Mutational analysis of a minibinder against a DUF4376 domain-containing protein

The binder covers a largely helical surface of the DUF4376 domain-containing protein from Sphingobium baderi. One stretch of this surface presents aspartates, another mixes alanines with larger hydrophobic and polar side chains, and an adjoining loop adds a phenylalanine and a proline. All structures and effects on binding below are a model's plausible estimates, not measurements.

Target sequence: MDDLSLWRLVDGELVVCEAEPDPAKDWMNVKIDLDATLAGGFPSQYGPVDLRPGAKQVMMMAVALGQGIDLILLDNSIVTLTASELSDLMNAAFAWEQAQIMATQALRPQ

Starting 94-residue minibinder: SKLLKFLAKKIPEEAKELEKILKKEAEKPGEGKKEAKKFLEKLAKKAKNPNAIKKYIEKAKKYVGKILAAIIIQALAAFFASKGMAEEFAKALQ

Modelled complex:
């Protein structure tokens, strides 16, 4: 539920005011948002790729075995990838995940 | 910076807009918010997967200053990831 203290009446309408600075609350909300972003999957050129540990393990295993797979994406679409394409996908996923973490860590208080 | 050079090469008009937004937010949190919304909407229109960007538009409503800037960077990461350029973007961010 949104913090109603950020709302004001303007000409009889509720409007969202600019957020008050609260570094500890902001940091907690940013970490929650990071978790939600990662849970939404890697926004690849094929669509949203599941990065939960189980899905990662399957993809890593397929790459290690030199086998392609039919990958079910978070939007329920299916993409058929060779082992090489899957390896490239995993490298891109790692890079994206690190970018999300780096952007979030820049906001850590102190 | 490597990020701004990368952006100037790949999305030059948006790179100029981003630099202005970041300056405004650094000087006075909230002053770049209107421009940030427009920037993210442009990014969504150009994205191969607009839905990957739309969630950052909603997220940006909640924040100002450094947090807003970080959300824009996250949206850019998603934008370039959808184009198959996640690794290039990540290198530019370092």
């Amino acid at each position: 539920m949104d913090d109603l203290s950020l709302w004001r009446l303007v000409d009889g309408e509720l409007v969202v005011c600019e957020a008050e600075p609260d570094p500890a609350k902001d940091w907690m909300n940013v970490k929650i948002d990071l978790d939600a972003t990662l849970a939404g999957g890697f926004p690849s050129q094929y669509g949203p790729v599941d990065l939960r540990p189980g899905a990662k393990q399957v993809m890593m295993m397929a790459v290690a075995l030199g086998q392609g797979i039919d990958l079910i994406l978070l939007d329920n679409s299916i993409v058929t990838l060779t082992a090489s394409e899957l390896s490239d996908l995993m490298n891109a996923a790692f890079a994206w995940e690190q970018a999300q973490i780096m952007a979030t860590q820049a906001l850590r208080p102190q | 910076s490597k990020l701004l050079k990368f952006l100037a090469k790949k999305i030059p008009e948006e790179a100029k807009e981003l630099e202005k937004i970041l300056k405004k937010e650094a000087e006075k949190p909230g002053e770049g918010k209107k421009e940030a919304k427009k920037f993210l909407e442009k990014l969504a229109k150009k994205a191969k997967n607009p839905n990957a960007i739309k969630k950052y538009i909603e997220k940006a409503k909640k924040y100002v200053g450094k947090i807003l800037a970080a959300i824009i960077i996250q949206a850019l990461a998603a934008f370039f990831a959808s184009k198959g350029m996640a690794e290039e973007f990540a290198k530019a961010l370092q």

Each round mutates the parent, the best design so far, and mutations carry forward only when they improve on it.

Round 1 introduces K62F+A78I, and the binder ends up with far worse predicted binding. K62 in helix 4 forms a salt bridge with target D33 that phenylalanine cannot make, while A78 in helix 5 grazes target P43 and W96. The variant cannot be placed reliably, and the two effects cannot be separated.

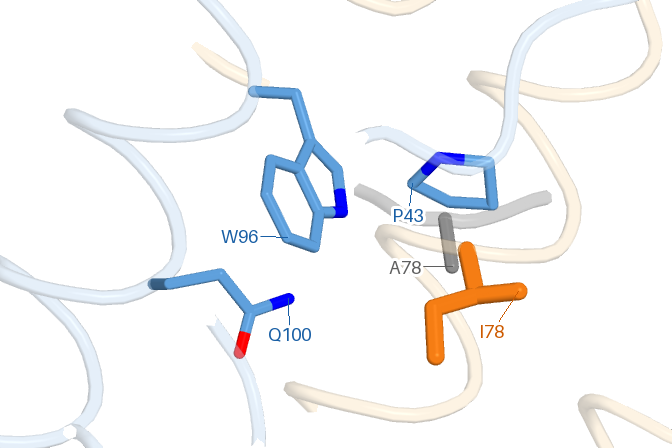
A78I with target P43, W96 and Q100, showing the old side chain in gray, the new one in orange and target residues in blue. Here and below, any dashes link polar atoms that lie close in one sampled model; the text counts only contacts that most of the models share.

In the K66R variant of round 2, the predicted bond with the target is weaker than in the parent. K66 in helix 5 only brushes target L107, and arginine preserves its charge. With the new pose uncertain, the contacts offer no explanation.

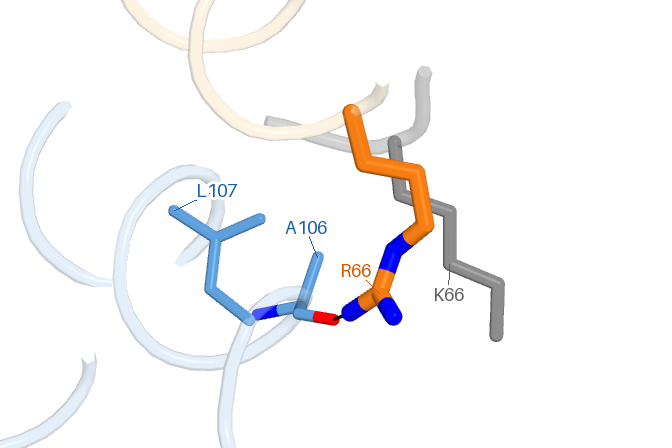
K66R beside target A106 and L107.

Taken on its own in round 3, E87H is predicted to disfavor binding strongly. E87 in helix 6 rests against target N91, A92 and A95, whereas the variant has no dependable pose. A rigid ring may fit there less well than flexible glutamate, or the lost charge may matter.

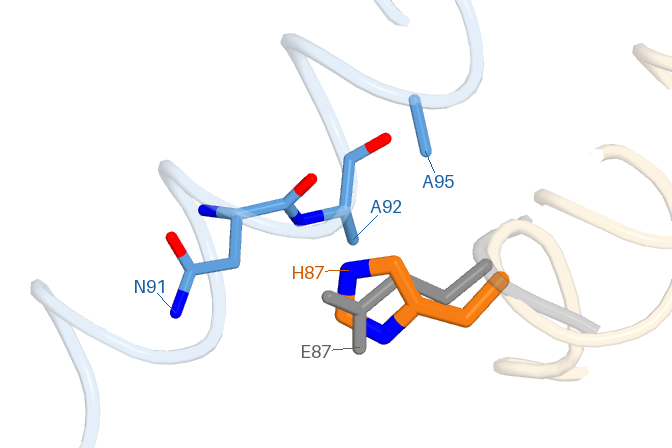
E87H with target N91, A92 and A95.

Modeling of round 4 suggests that, upon I73R, the binder loses much of its affinity. I73 in helix 5 lightly touches target A103, and the mutant's placement is unresolved. A long, charged side chain is probably hard to accommodate beside this small nonpolar residue.

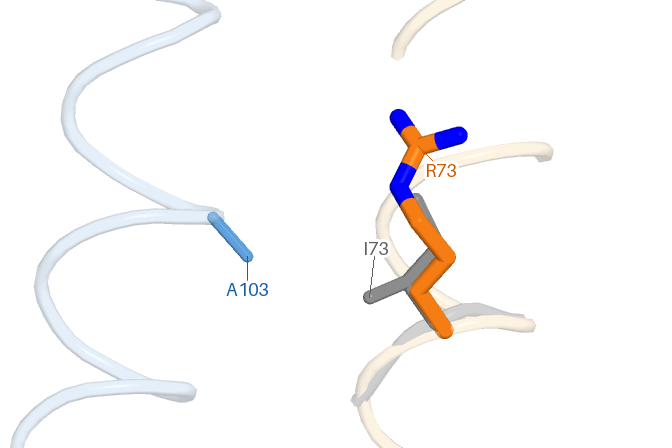
I73R near target A103.

What A70E does to predicted binding in round 5 is weaken it. A70 in helix 5 lies against target L107, which offers a carboxylate no polar partner. That mismatch is a likely cause, although the variant yields no trustworthy pose to confirm it.

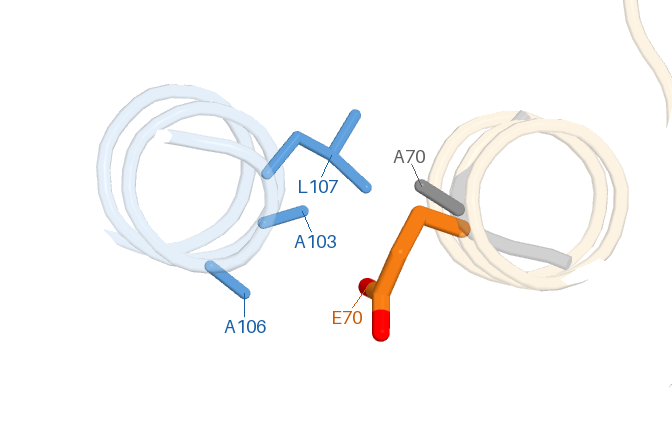
A70E with target A103, A106 and L107.

As for A77I in round 6, the binder is expected to bind far worse. A77 in helix 5 sits just within reach of target W96, A99 and Q100, and no clear binding mode emerges with isoleucine. The gap may be too narrow for a branched side chain.

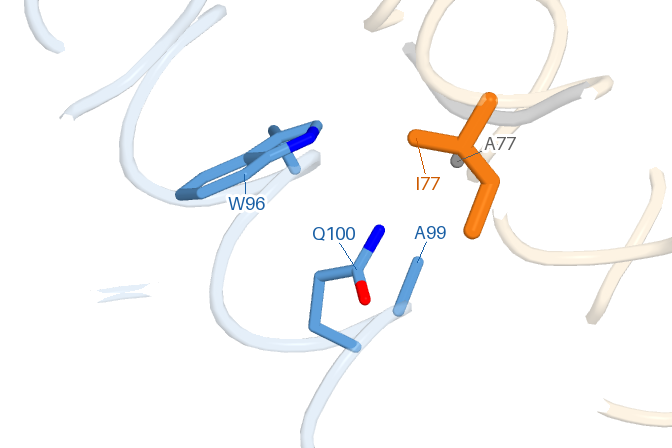
A77I facing target W96, A99 and Q100.

In the Q74K variant of round 7, the modeled bond with the target is stronger than in the parent. Q74 in helix 5 packs against target Q100 and hydrogen-bonds to target T104. Lysine keeps both contacts and adds packing against target A103, though a backbone hydrogen bond to Q100 drops out. Binder K59 also gains a salt bridge with target D33. Lysine's long, positively charged side chain plausibly suits this spot near an acidic residue, and the variant becomes the parent.

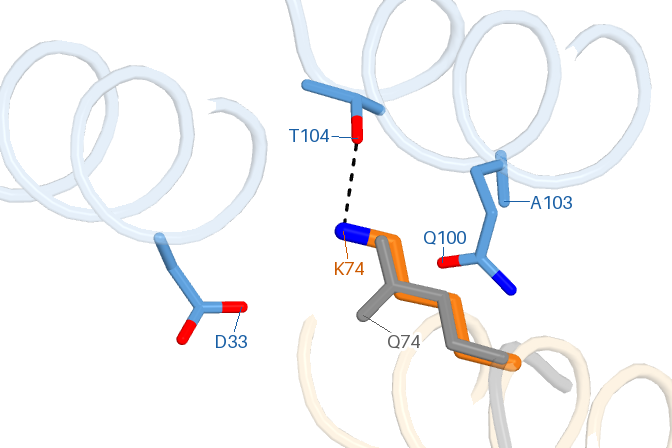
Q74K among target D33, Q100, A103 and T104.

By itself, I67L in round 8 appears to disfavor binding in the model. Both isomers contact target D26 and L107 from helix 5, and the backbone of binder G84 even gains a hydrogen bond to target Q45. The contacts do not account for the decline.

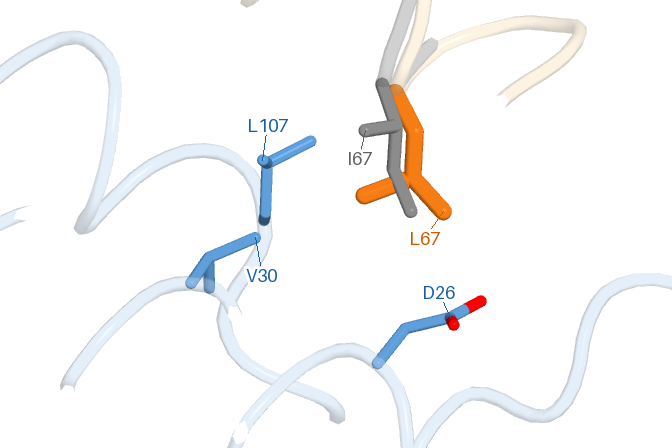
I67L with target D26, V30 and L107.

Modeling suggests that, upon A78N in round 9, the binder gains a great deal of affinity. Where alanine only skims target P43 and W96, asparagine packs against P43 and hydrogen-bonds to target W96 and Q100. Its compact amide probably satisfies polar groups that a methyl cannot. Elsewhere, binder I73 settles against target A103, K74 gains a backbone hydrogen bond to target Q100, and S82 adds a hydrogen bond to the target backbone at P43. A78N joins Q74K in the parent.

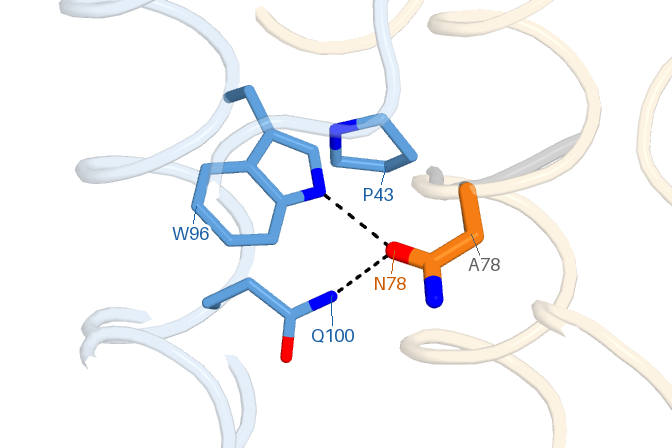
A78N with target P43, W96 and Q100.

What I67L+E87R does in round 10 is weaken predicted binding. L67 keeps target L107 but loses D26, while R87 adds target A92 to the contacts with N91 and A95. The new S82 hydrogen bond disappears, as does the packing of binder L93 against target M102. I67L is unfavorable alone in round 8, so the effect of arginine remains unclear.

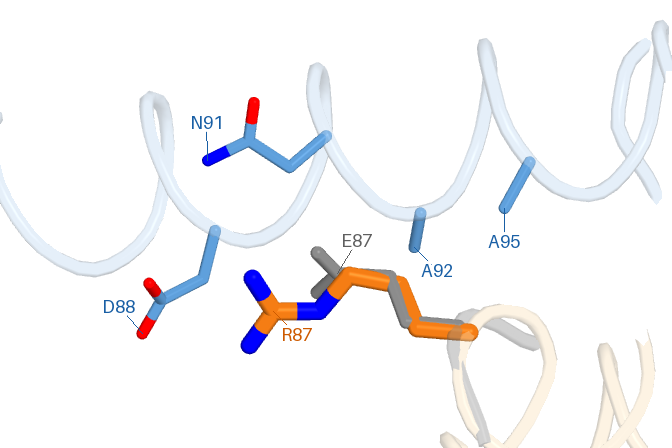
E87R beside target D88, N91, A92 and A95.

With K74V+L93M in round 11, the binder ends up with far worse computed binding. In this parent, K74 forms a salt bridge with target D33 in addition to its earlier contacts, and L93 in helix 6 covers target A99 and M102. Valine cannot reproduce lysine's side-chain bonds, but the variant has no reliable pose and methionine may share the blame.

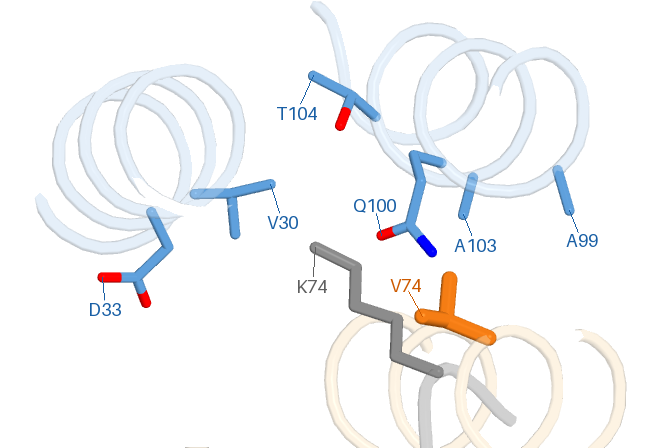
K74V with target D33, Q100, A103 and T104.

In the A81R+A90R variant of round 12, predicted binding is much weaker than in the parent. A81 in helix 5 nestles against target F42, P43 and W96, and A90 in helix 6 meets target A95. The variant's position is uncertain, but one or both nonpolar sites probably lack room for arginine.

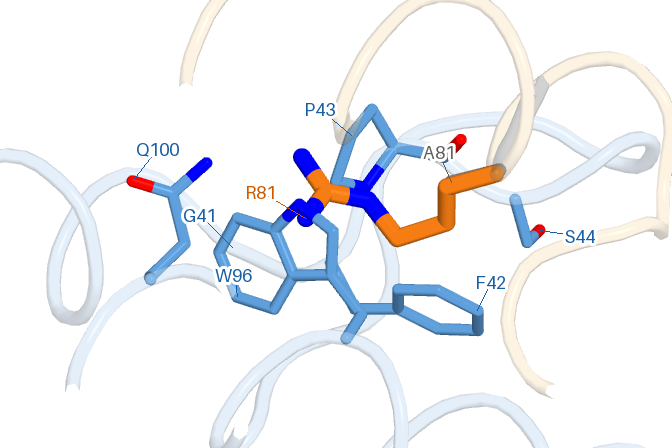
A81R near target F42, P43 and W96, with the variant overlaid on the parent's pose.

Taken on its own, A47S in round 13 appears neutral for predicted binding. Neither residue makes a persistent target contact from this binder loop, and the parent stays unchanged.

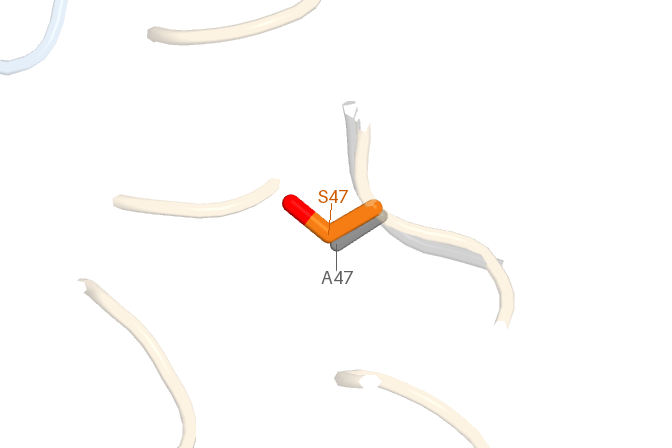
A47S, with no target residue close enough to draw.

Modeling of round 14 suggests that, upon A47S+Y56K, the binder gains affinity. Y56 in helix 4 scarcely reaches target T37 and Q100, whereas lysine forms a salt bridge with target D33 and a hydrogen bond to T37. Binder N49 and A52 now lean on target P43, and K48 trades a hydrogen bond to target Q45 for packing, while I73 and A81 lose their contacts with target A103 and W96, respectively. Since A47S alone is neutral, the gain most likely comes from Y56K and its charge pairing. Both mutations enter the parent.

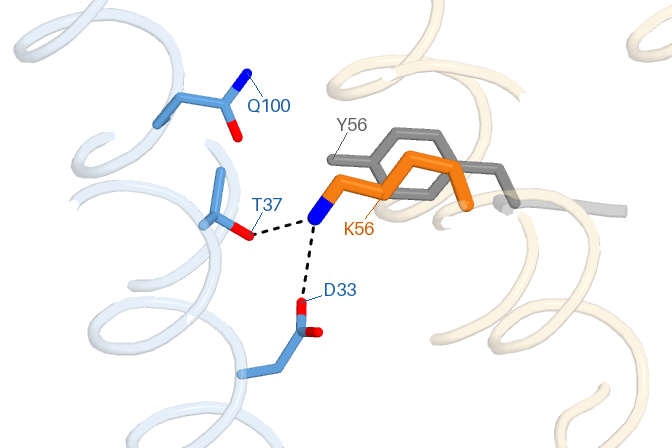
Y56K with target D33, T37 and Q100.

What K74Y does to modeled binding in round 15 is weaken it sharply. Tyrosine retains packing against target Q100 and A103 and hydrogen bonding to T104, but forfeits the D33 salt bridge. Binder N78 also loses its hydrogen bond to Q100, so the ring may disturb a neighbor as well as remove a charge.

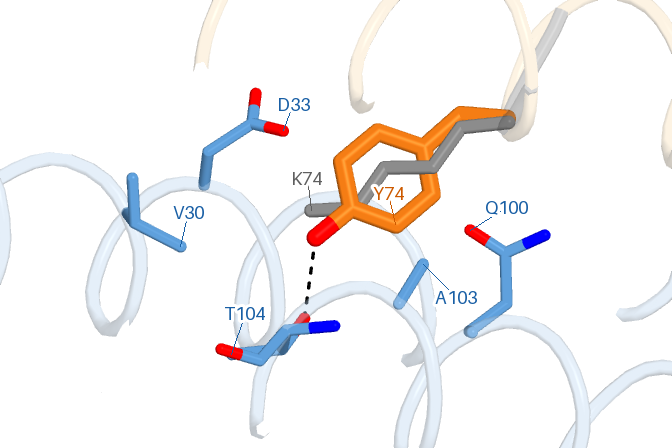
K74Y with target D33, Q100, A103 and T104, the parent binder overlaid on the new pose.

As for A86I+A90G in round 16, the binder is predicted to bind about as well as before. In helix 6, I86 adds target A95 and W96 to alanine's contacts with F42 and A92, while G90 lets go of A95. The two effects may cancel, and neither mutation is kept.

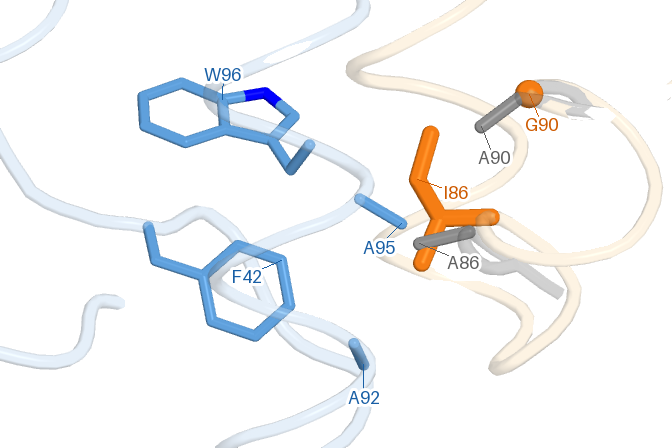
A86I+A90G with target F42, A92, A95 and W96.

In the K74L variant of round 17, the computed bond with the target is weaker than in the parent. Leucine still lies against target Q100 and A103 but loses lysine's hydrogen bonds and salt bridge, and binder K56 also parts from target D33. Packing alone seems insufficient at position 74.

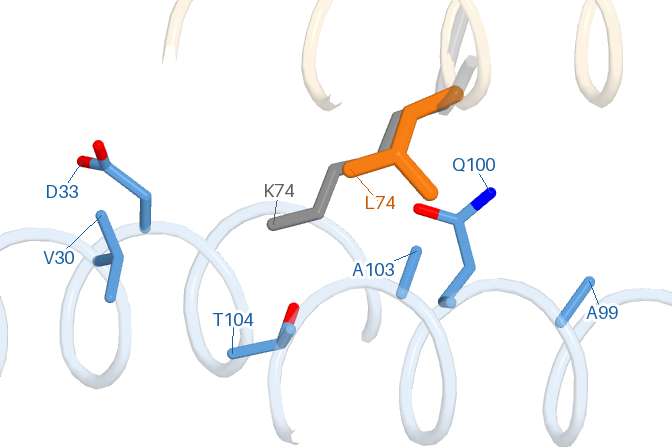
K74L among target D33, Q100, A103 and T104.

Taken as a pair in round 18, K59A+F89W is predicted to disfavor binding. Alanine removes a salt bridge from helix 4 to target D33, and tryptophan in helix 6 fails to keep phenylalanine's contact with target A99. Binder L93 and Q94 also leave target M102. Either mutation could be responsible.

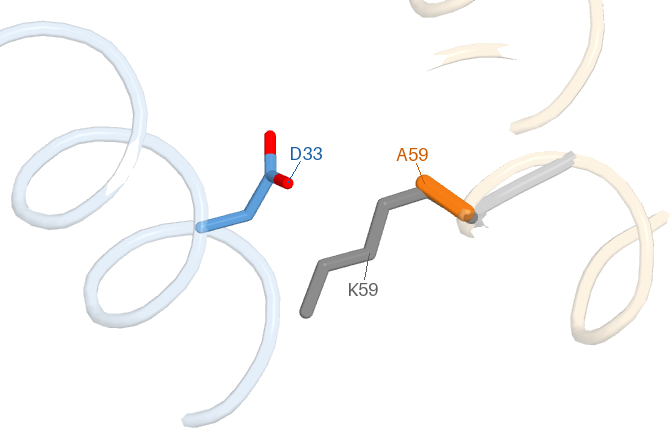
K59A beside target D33, with the parent binder overlaid on the new pose.

The best design is that of round 14, which carries A47S+Y56K+Q74K+A78N. It is predicted to bind far better than the starting design, with a confidently modeled interface.

Final sequence: SKLLKFLAKKIPEEAKELEKILKKEAEKPGEGKKEAKKFLEKLAKKSKNPNAIKKKIEKAKKYVGKILAAIIIKALANFFASKGMAEEFAKALQ

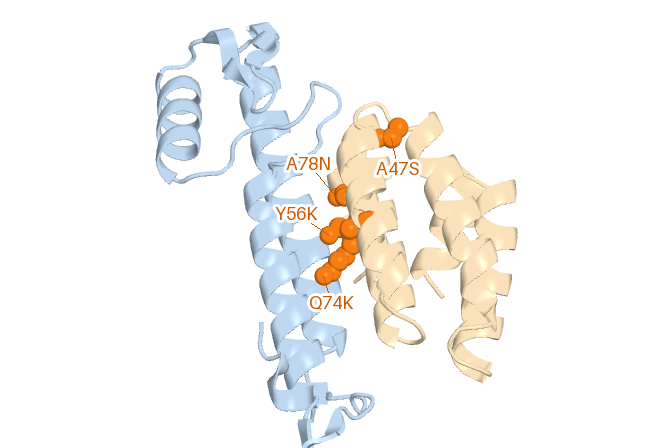
The final complex, with the target in pale blue, the binder in pale orange and the side chains that differ from the start as orange spheres.

Against this target, the predictions favor lysines at binder positions 56, 59 and 74, all paired with target D33. K74 also engages target Q100, A103 and T104, and neither tyrosine nor leucine substitutes for it. Position 78 benefits from a compact amide that hydrogen-bonds to target W96 and Q100. Around this polar core, the favored design sets I67 and A70 against target L107, A81 and A86 against target F42, E87 along target N91, A92 and A95, and F89 and L93 over target A99. The predictions argue against bulk or charge in place of A70 and A77, and against arginine at 66 or 73, leucine at 67 and histidine at 87. Arginines at 81 and 90 are also disfavored, at least in combination.